User: What is the target?

Expert: A four-helix bundle protein from a Myxococcales bacterium, possibly one domain of a larger chain.

User: Here is the target sequence: MRSSLHRLDAYAIGRQFLVELDKALVNAPRSRDVTQAKDAAASVLRNIAEANVTGGPDRARRFQIALNEASECTACLEILELRGVLSGEPLDGLYGLNDRQRATLWPLSRKR

And the starting minibinder: NEIEEELDALEEMALYLARRLDQLRKQIRAAKKAGSPEAAALEAEYERTYQEFDETLARGMELNEMRQ

The predicted pose of the binder on its target:
Amino acid sequence: MRSSLHRLDAYAIGRQFLVELDKALVNAPRSRDVTQAKDAAASVLRNIAEANVTGGPDRARRFQIALNEASECTACLEILELRGVLSGEPLDGLYGLNDRQRATLWPLSRKR
Amino acid sequence: NEIEEELDALEEMALYLARRLDQLRKQIRAAKKAGSPEAAALEAEYERTYQEFDETLARGMELNEMRQ
Repeated sequence: MRSSLHRLDAYAIGRQFLVELDKALVNAPRSRDVTQAKDAAASVLRNIAEANVTGGPDRARRFQIALNEASECTACLEILELRGVLSGEPLDGLYGLNDRQRATLWPLSRKR
Repeated sequence: NEIEEELDALEEMALYLARRLDQLRKQIRAAKKAGSPEAAALEAEYERTYQEFDETLARGMELNEMRQ
């Protein structure tokens, strides 16, 4: 039986993003920009997991942190595009996943 | 409760715009592959849509902060 974390759309999108990012970067030269992109993608997942086990008013704030990390992923992808590391359909797919993640995380960061 | 209603609308808009951006990326790639003159117009729509998406998220975050 899967945990409640795996039922979150934002977590599922984040997992897919990390998998697709690793695939798109499998033959990329090592660089700080490549490392930072992978770290940001992983950080989104860790922050979602932390928020998922957080109760009360602080839960929304934890999801806001995850949203901020997802916005960093957008910048990381743009840098990799500008440097010619990523392009084409793999990059389009990564932008699409990242946009959906930001749109999904934002309602979770909403105070209730 | 005007703030809650606006937040509901922004939430729906953000999801719609994310889907629209994904559709536009696919259309732009197809248009470029086909050599279609539509590619430039689609790229312009993409830029406007992306700006609207960022503004939607920013407005949502601003309103959410006001609820504190």

Where is the site?

Expert: The binder's two helices lie mainly along target residues Gly88 to Arg112, which run from acidic Asp92 and Asp99, past Ala103 and Trp106, to a basic tail. Every structure and outcome here is a computed prediction, not a laboratory measurement.

User: Quick check on Asp8Lys/Gly60Tyr in the binder: predicted gain, loss or wash?

Expert: A loss. Lys8 gives up the salt bridge to target Arg110. Tyr60 settles against target Trp106, but binder Leu7 and Leu10 lose that ring, perhaps displaced by the added bulk.

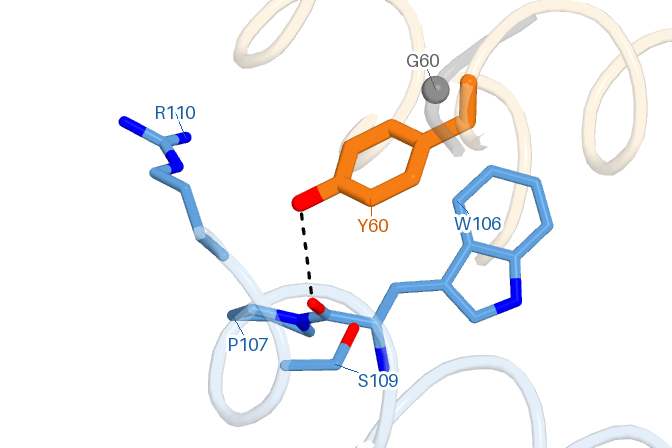
Gly60Tyr by target Trp106 and Arg110, with the old side chain gray, the new orange and target residues blue. In every panel, a dashed line is a polar contact in that particular model; the text follows the consensus of the predictions, so the two can differ.

User: Does Asp22Tyr/Met61Tyr make a better predicted binder?

Expert: No, a far worse one. The rings reach target Gly96 and Gln64, previously only grazed, while binder Glu4 loses its backbone hydrogen bond to target Arg110. That hardly explains so large a drop.

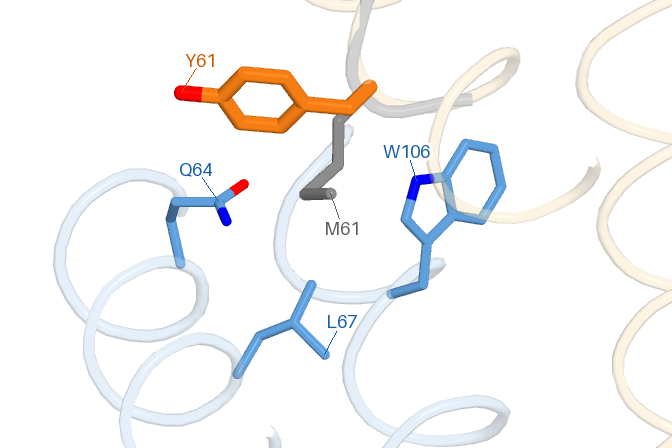
Met61Tyr by target Gln64, Leu67 and Trp106.

User: Does Ala14Ser/Tyr50Lys undermine the baseline's predicted binding?

Expert: No, it builds on it and becomes the baseline. Ser14 trades contact with target Ala103 for a hydrogen bond to Trp106. Lys50 forms a salt bridge with target Glu78, which tyrosine only brushed. Either mutation could be responsible.

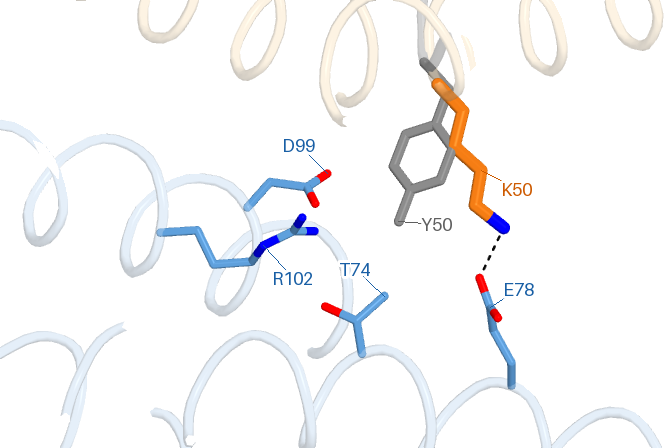
Tyr50Lys by target Glu78, Asp99 and Arg102.

User: What would you anticipate from Leu10Met/Arg25Glu/Phe53Met?

Expert: A steep predicted decline, with no reliable placement of the binder. Arg25 paired with target Asp99 near Asp92, so glutamate probably meets repulsion. Leu10's contact with target Trp106 and Phe53's with Arg102 and Ala103 are also at stake.

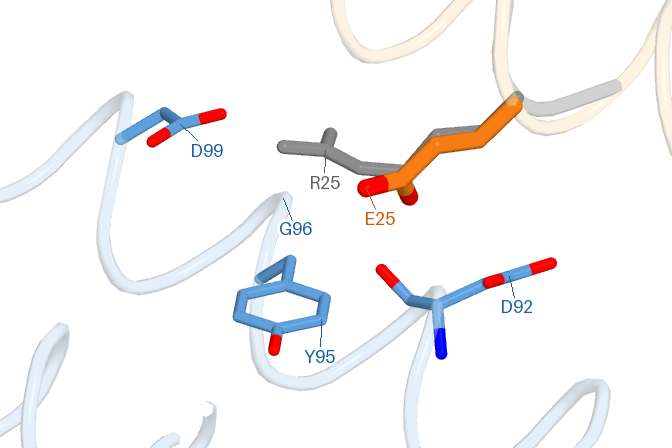
Arg25Glu, laid onto the earlier pose, by target Asp92, Tyr95 and Asp99.

User: Is Leu21His/Asp54Tyr predicted to help or hurt?

Expert: It hurts badly, again leaving the pose uncertain. Leu21 only skimmed target Asp99, while Asp54 had a salt bridge to target Arg102 that tyrosine cannot make.

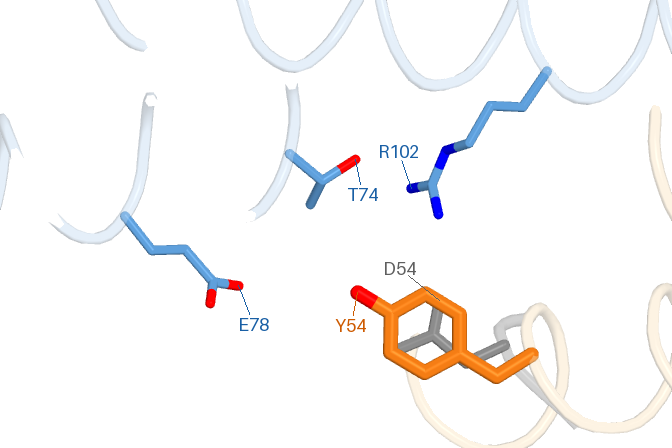
Asp54Tyr by target Thr74, Glu78 and Arg102.

User: Leu21Val/Arg25Gln: gain, loss or wash?

Expert: A large predicted loss. Val21 stays marginal. Gln25 hydrogen-bonds to the backbone of target Asp92, but the shorter, neutral side chain loses arginine's contact with Tyr95 and its salt bridge to Asp99.

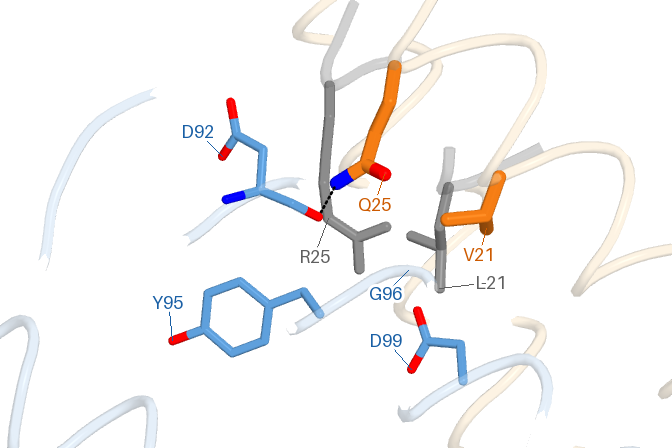
Arg25Gln and Leu21Val by target Asp92, Tyr95 and Asp99.

User: Does Asp22Asn/Met61Leu improve predicted binding?

Expert: No, it worsens it. Asn22 remains peripheral, and branched Leu61 rests on target Gln64 where flexible methionine reached Leu67. Binder Ser14 also loses its hydrogen bond to target Trp106.

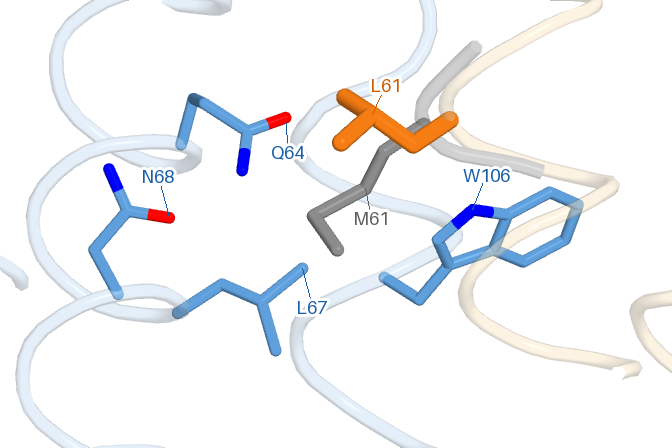
Met61Leu by target Gln64, Leu67 and Trp106.

User: Does Ala18Leu/Glu65Ala undermine the baseline?

Expert: Yes, severely, in the prediction. Ala65 forfeits a salt bridge to target Lys111. Leu18 extends beyond target Asp99 to Arg100 and Ala103, but binder Leu15 loses Ala103, which suggests crowding.

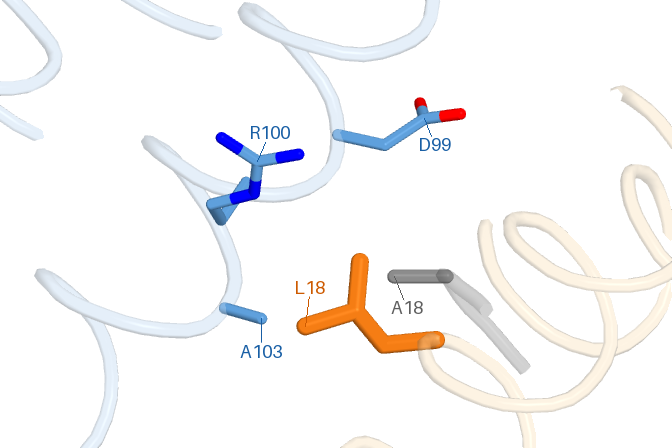
Ala18Leu by target Asp99, Arg100 and Ala103.

User: What would you expect from Leu15Gly/Arg25Ser?

Expert: A sharp drop in predicted binding. Position 15 lets go of target Ala103, and position 25 of Asp92, Tyr95 and Asp99. Both replacements seem too short, and glycine may also loosen the helix.

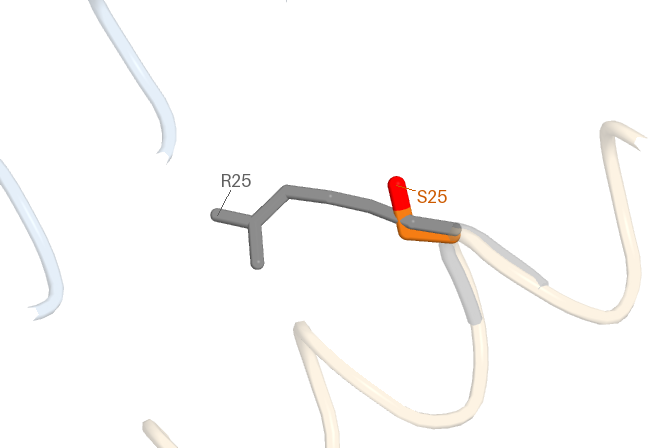
Arg25Ser, with the old binder laid onto the new pose and no target residue near enough to draw.

User: Does Leu7Lys/Gln23Glu/Asp54Asn help or hurt?

Expert: It is predicted to help, and is carried forward as the baseline. Lys7 lies against target Trp106 and Arg110 as leucine did, Glu23 makes no steady contact, and Asn54 holds target Arg102 by a hydrogen bond instead of a salt bridge. Binder Glu4 regains its backbone bond to target Arg110, and binder Arg67 no longer sits near that like charge, though Ser14's bond to the target goes. No single mutation can be credited.

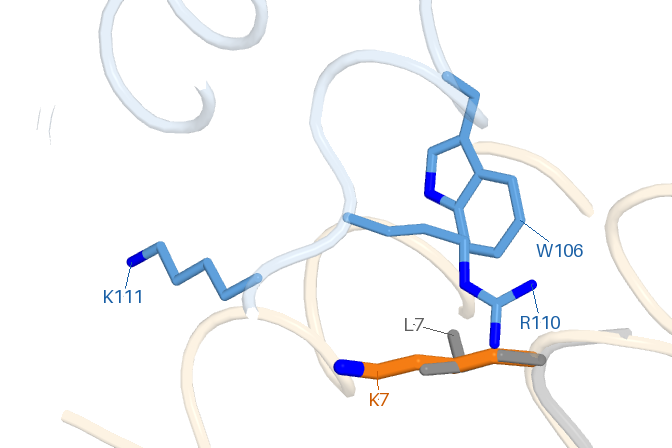
Leu7Lys by target Trp106, Arg110 and Lys111.

User: Quick check on Pro37Lys/Gln68Ser: gain, loss or wash?

Expert: A predicted wash, so the baseline stays. Neither position steadily touches the target before or after.

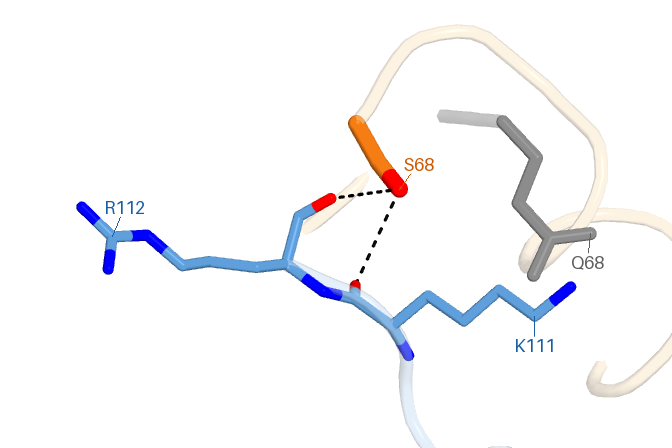
Gln68Ser by target Lys111 and Arg112, with the old binder laid onto the new pose.

User: Does Asp22Glu/Arg25Phe make a better binder?

Expert: No, a much worse one is predicted. The longer Glu22 gains a salt bridge to target Arg100, but Phe25 keeps only Asp92, losing Tyr95 and Asp99. Binder Arg29 also slips off target Gly88. Bulk apparently cannot replace Arg25's charge and reach.

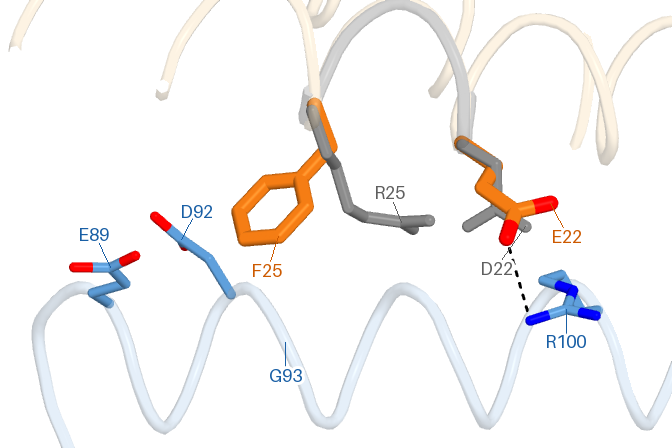
Arg25Phe and Asp22Glu by target Glu89, Asp92 and Arg100, with the old binder laid onto the new pose.

User: Does Leu57Val/Asn64Ser/Arg67Tyr undermine predicted binding?

Expert: No, it keeps pace, without replacing the baseline. Val57 keeps target Trp106 but loses Arg102, Ser64 swaps hydrogen bonds to target Ser109 for contact with Arg110, and position 67 loses only a glancing touch. A new salt bridge from binder Asp8 to target Arg112 may compensate.

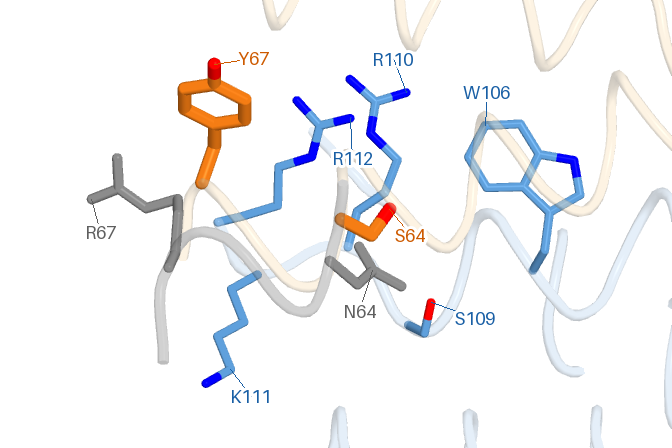
Asn64Ser and Arg67Tyr by target Ser109, Arg110 and Arg112.

User: What would you anticipate from Lys7Thr/Ser14Met/Leu57Tyr?

Expert: A large predicted decline. Thr7 retains lysine's partners and Met14 gains contact with target Ala103 and Trp106. Tyr57, however, leaves target Arg102 and Trp106 for Leu67, and binder Phe53 loses target Asp99 and Ala103. The larger side chains may overfill the center.

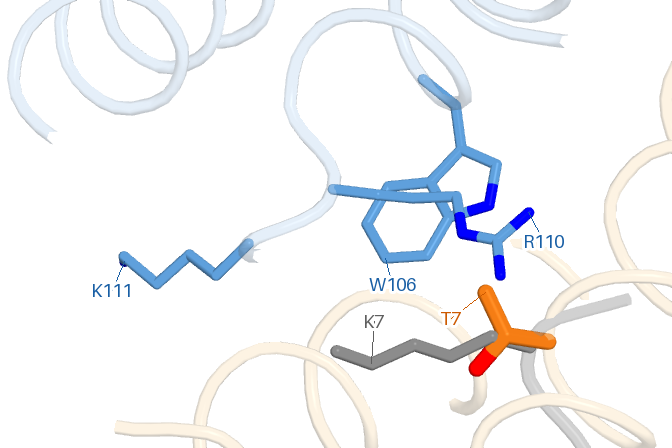
Lys7Thr by target Trp106, Arg110 and Lys111.

User: Is Arg29Met/Lys50Phe/Gly60Asp predicted to help or hurt?

Expert: It hurts greatly, and no trustworthy pose emerges. Methionine cannot make Arg29's salt bridge to target Asp92, phenylalanine removes a positive charge near target Glu78, and aspartate adds bulk where glycine's backbone bonded to target Trp106. Any could contribute.

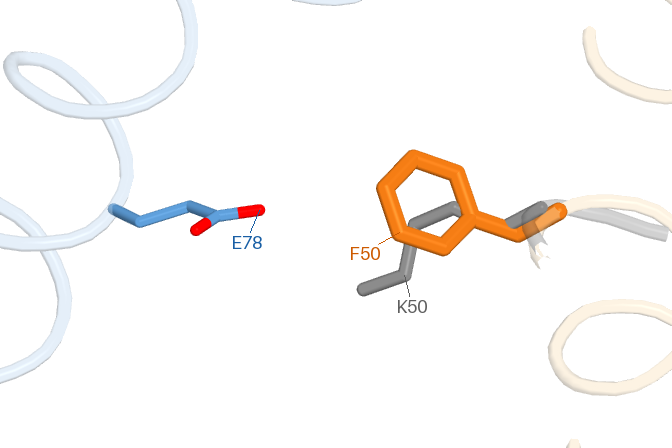
Lys50Phe, laid onto the earlier pose, by target Glu78.

User: Glu11Asn/Leu15Val/Ala18Arg: gain, loss or wash?

Expert: A heavy predicted loss. Asn11 keeps target Trp106 but loses Pro107 and the Arg110 salt bridge. Val15 falls short of target Ala103. Arg18 touches more than alanine did, but brings its charge close to target Arg100.

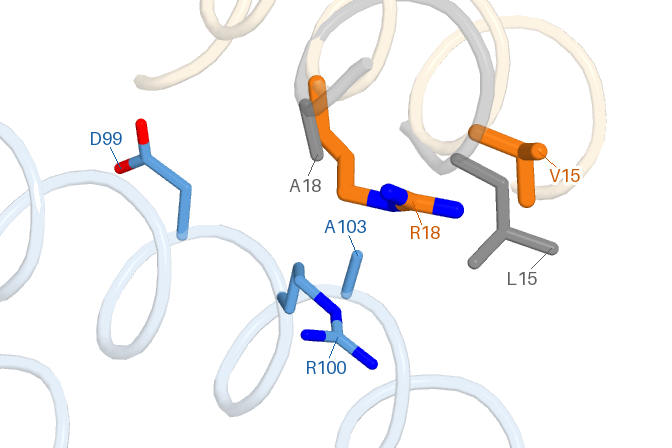
Ala18Arg and Leu15Val by target Asp99, Arg100 and Ala103.

User: Does Glu11Met/Lys50His/Met61Ser improve predicted binding?

Expert: No, it is far worse. Met11 keeps target Trp106 and Pro107 and adds His6, but cannot form a salt bridge with Arg110. His50, like the baseline's lysine, only grazes target Glu78, and little Ser61 largely loses target Gln64 and Leu67.

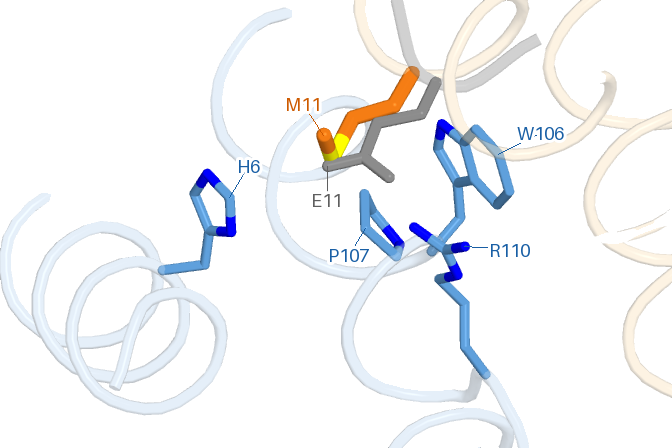
Glu11Met by target His6, Trp106, Pro107 and Arg110.

User: Does Lys7Glu/Leu15Tyr/Arg25Met undermine the baseline?

Expert: Yes, predicted binding falls steeply. Glu7 gains a salt bridge to target Arg110, but binder Glu4 loses its own. Tyr15 leaves target Ala103 for His6 and Pro107. Uncharged Met25 touches target Asp92 but loses Tyr95 and Asp99.

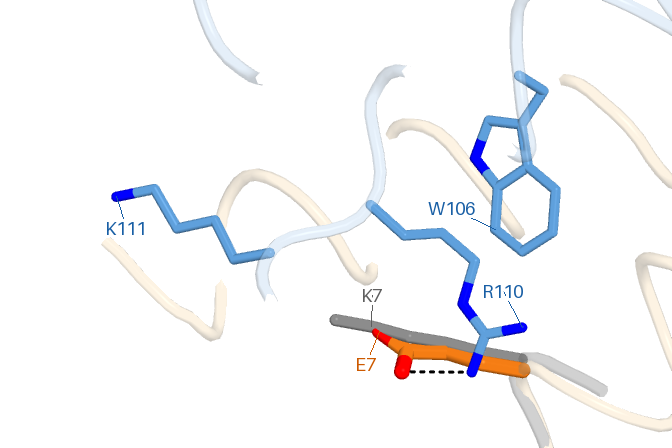
Lys7Glu by target Trp106, Arg110 and Lys111.

User: Which design comes out best overall?

Expert: The one carrying Leu7Lys/Ala14Ser/Gln23Glu/Tyr50Lys/Asp54Asn, predicted to bind far better than the start, with a confidently modelled interface.

Its sequence is: NEIEEEKDALEEMSLYLARRLDELRKQIRAAKKAGSPEAAALEAEYERTKQEFNETLARGMELNEMRQ

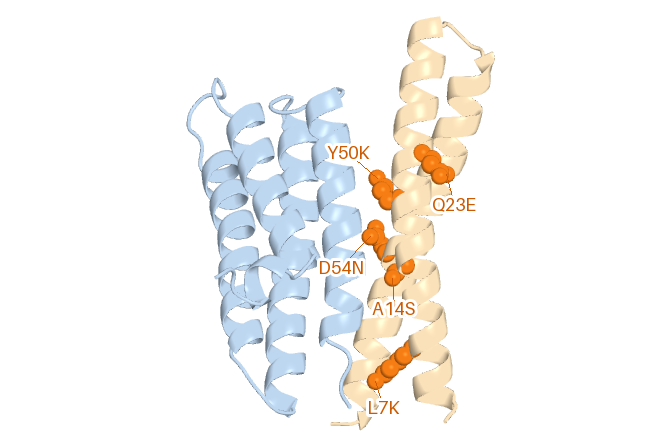
The final complex, with the target pale blue, the binder pale orange and side chains that differ from the start as orange spheres.

User: So what does this target want from a binder?

Expert: The predictions favor complementary charges at both ends and a snug middle, though mutations always came in groups, so each position's role is inferred.

At the target's acidic end, they favor binder Arg25 and Arg29, reaching Asp99 and Asp92. Every trial replacing Arg25 fares far worse. At the basic end, they favor binder Glu4, Asp8 and Glu11 around target Arg110, and Glu65 by target Lys111.

Between these, binder Leu15 and Phe53 cover target Ala103, Lys7 and Leu57 lie against target Trp106, and Met61 reaches target Gln64 and Leu67. Binder positions 14, 18 and 60 do best small, 54 as a compact polar partner for target Arg102, and 50 as lysine near target Glu78. Binder positions 37, 67 and 68 appear tolerant.

The predictions argue against neutralizing binder Arg25 or Glu11, shortening Leu15, or adding bulk to the center, even when that creates new contacts.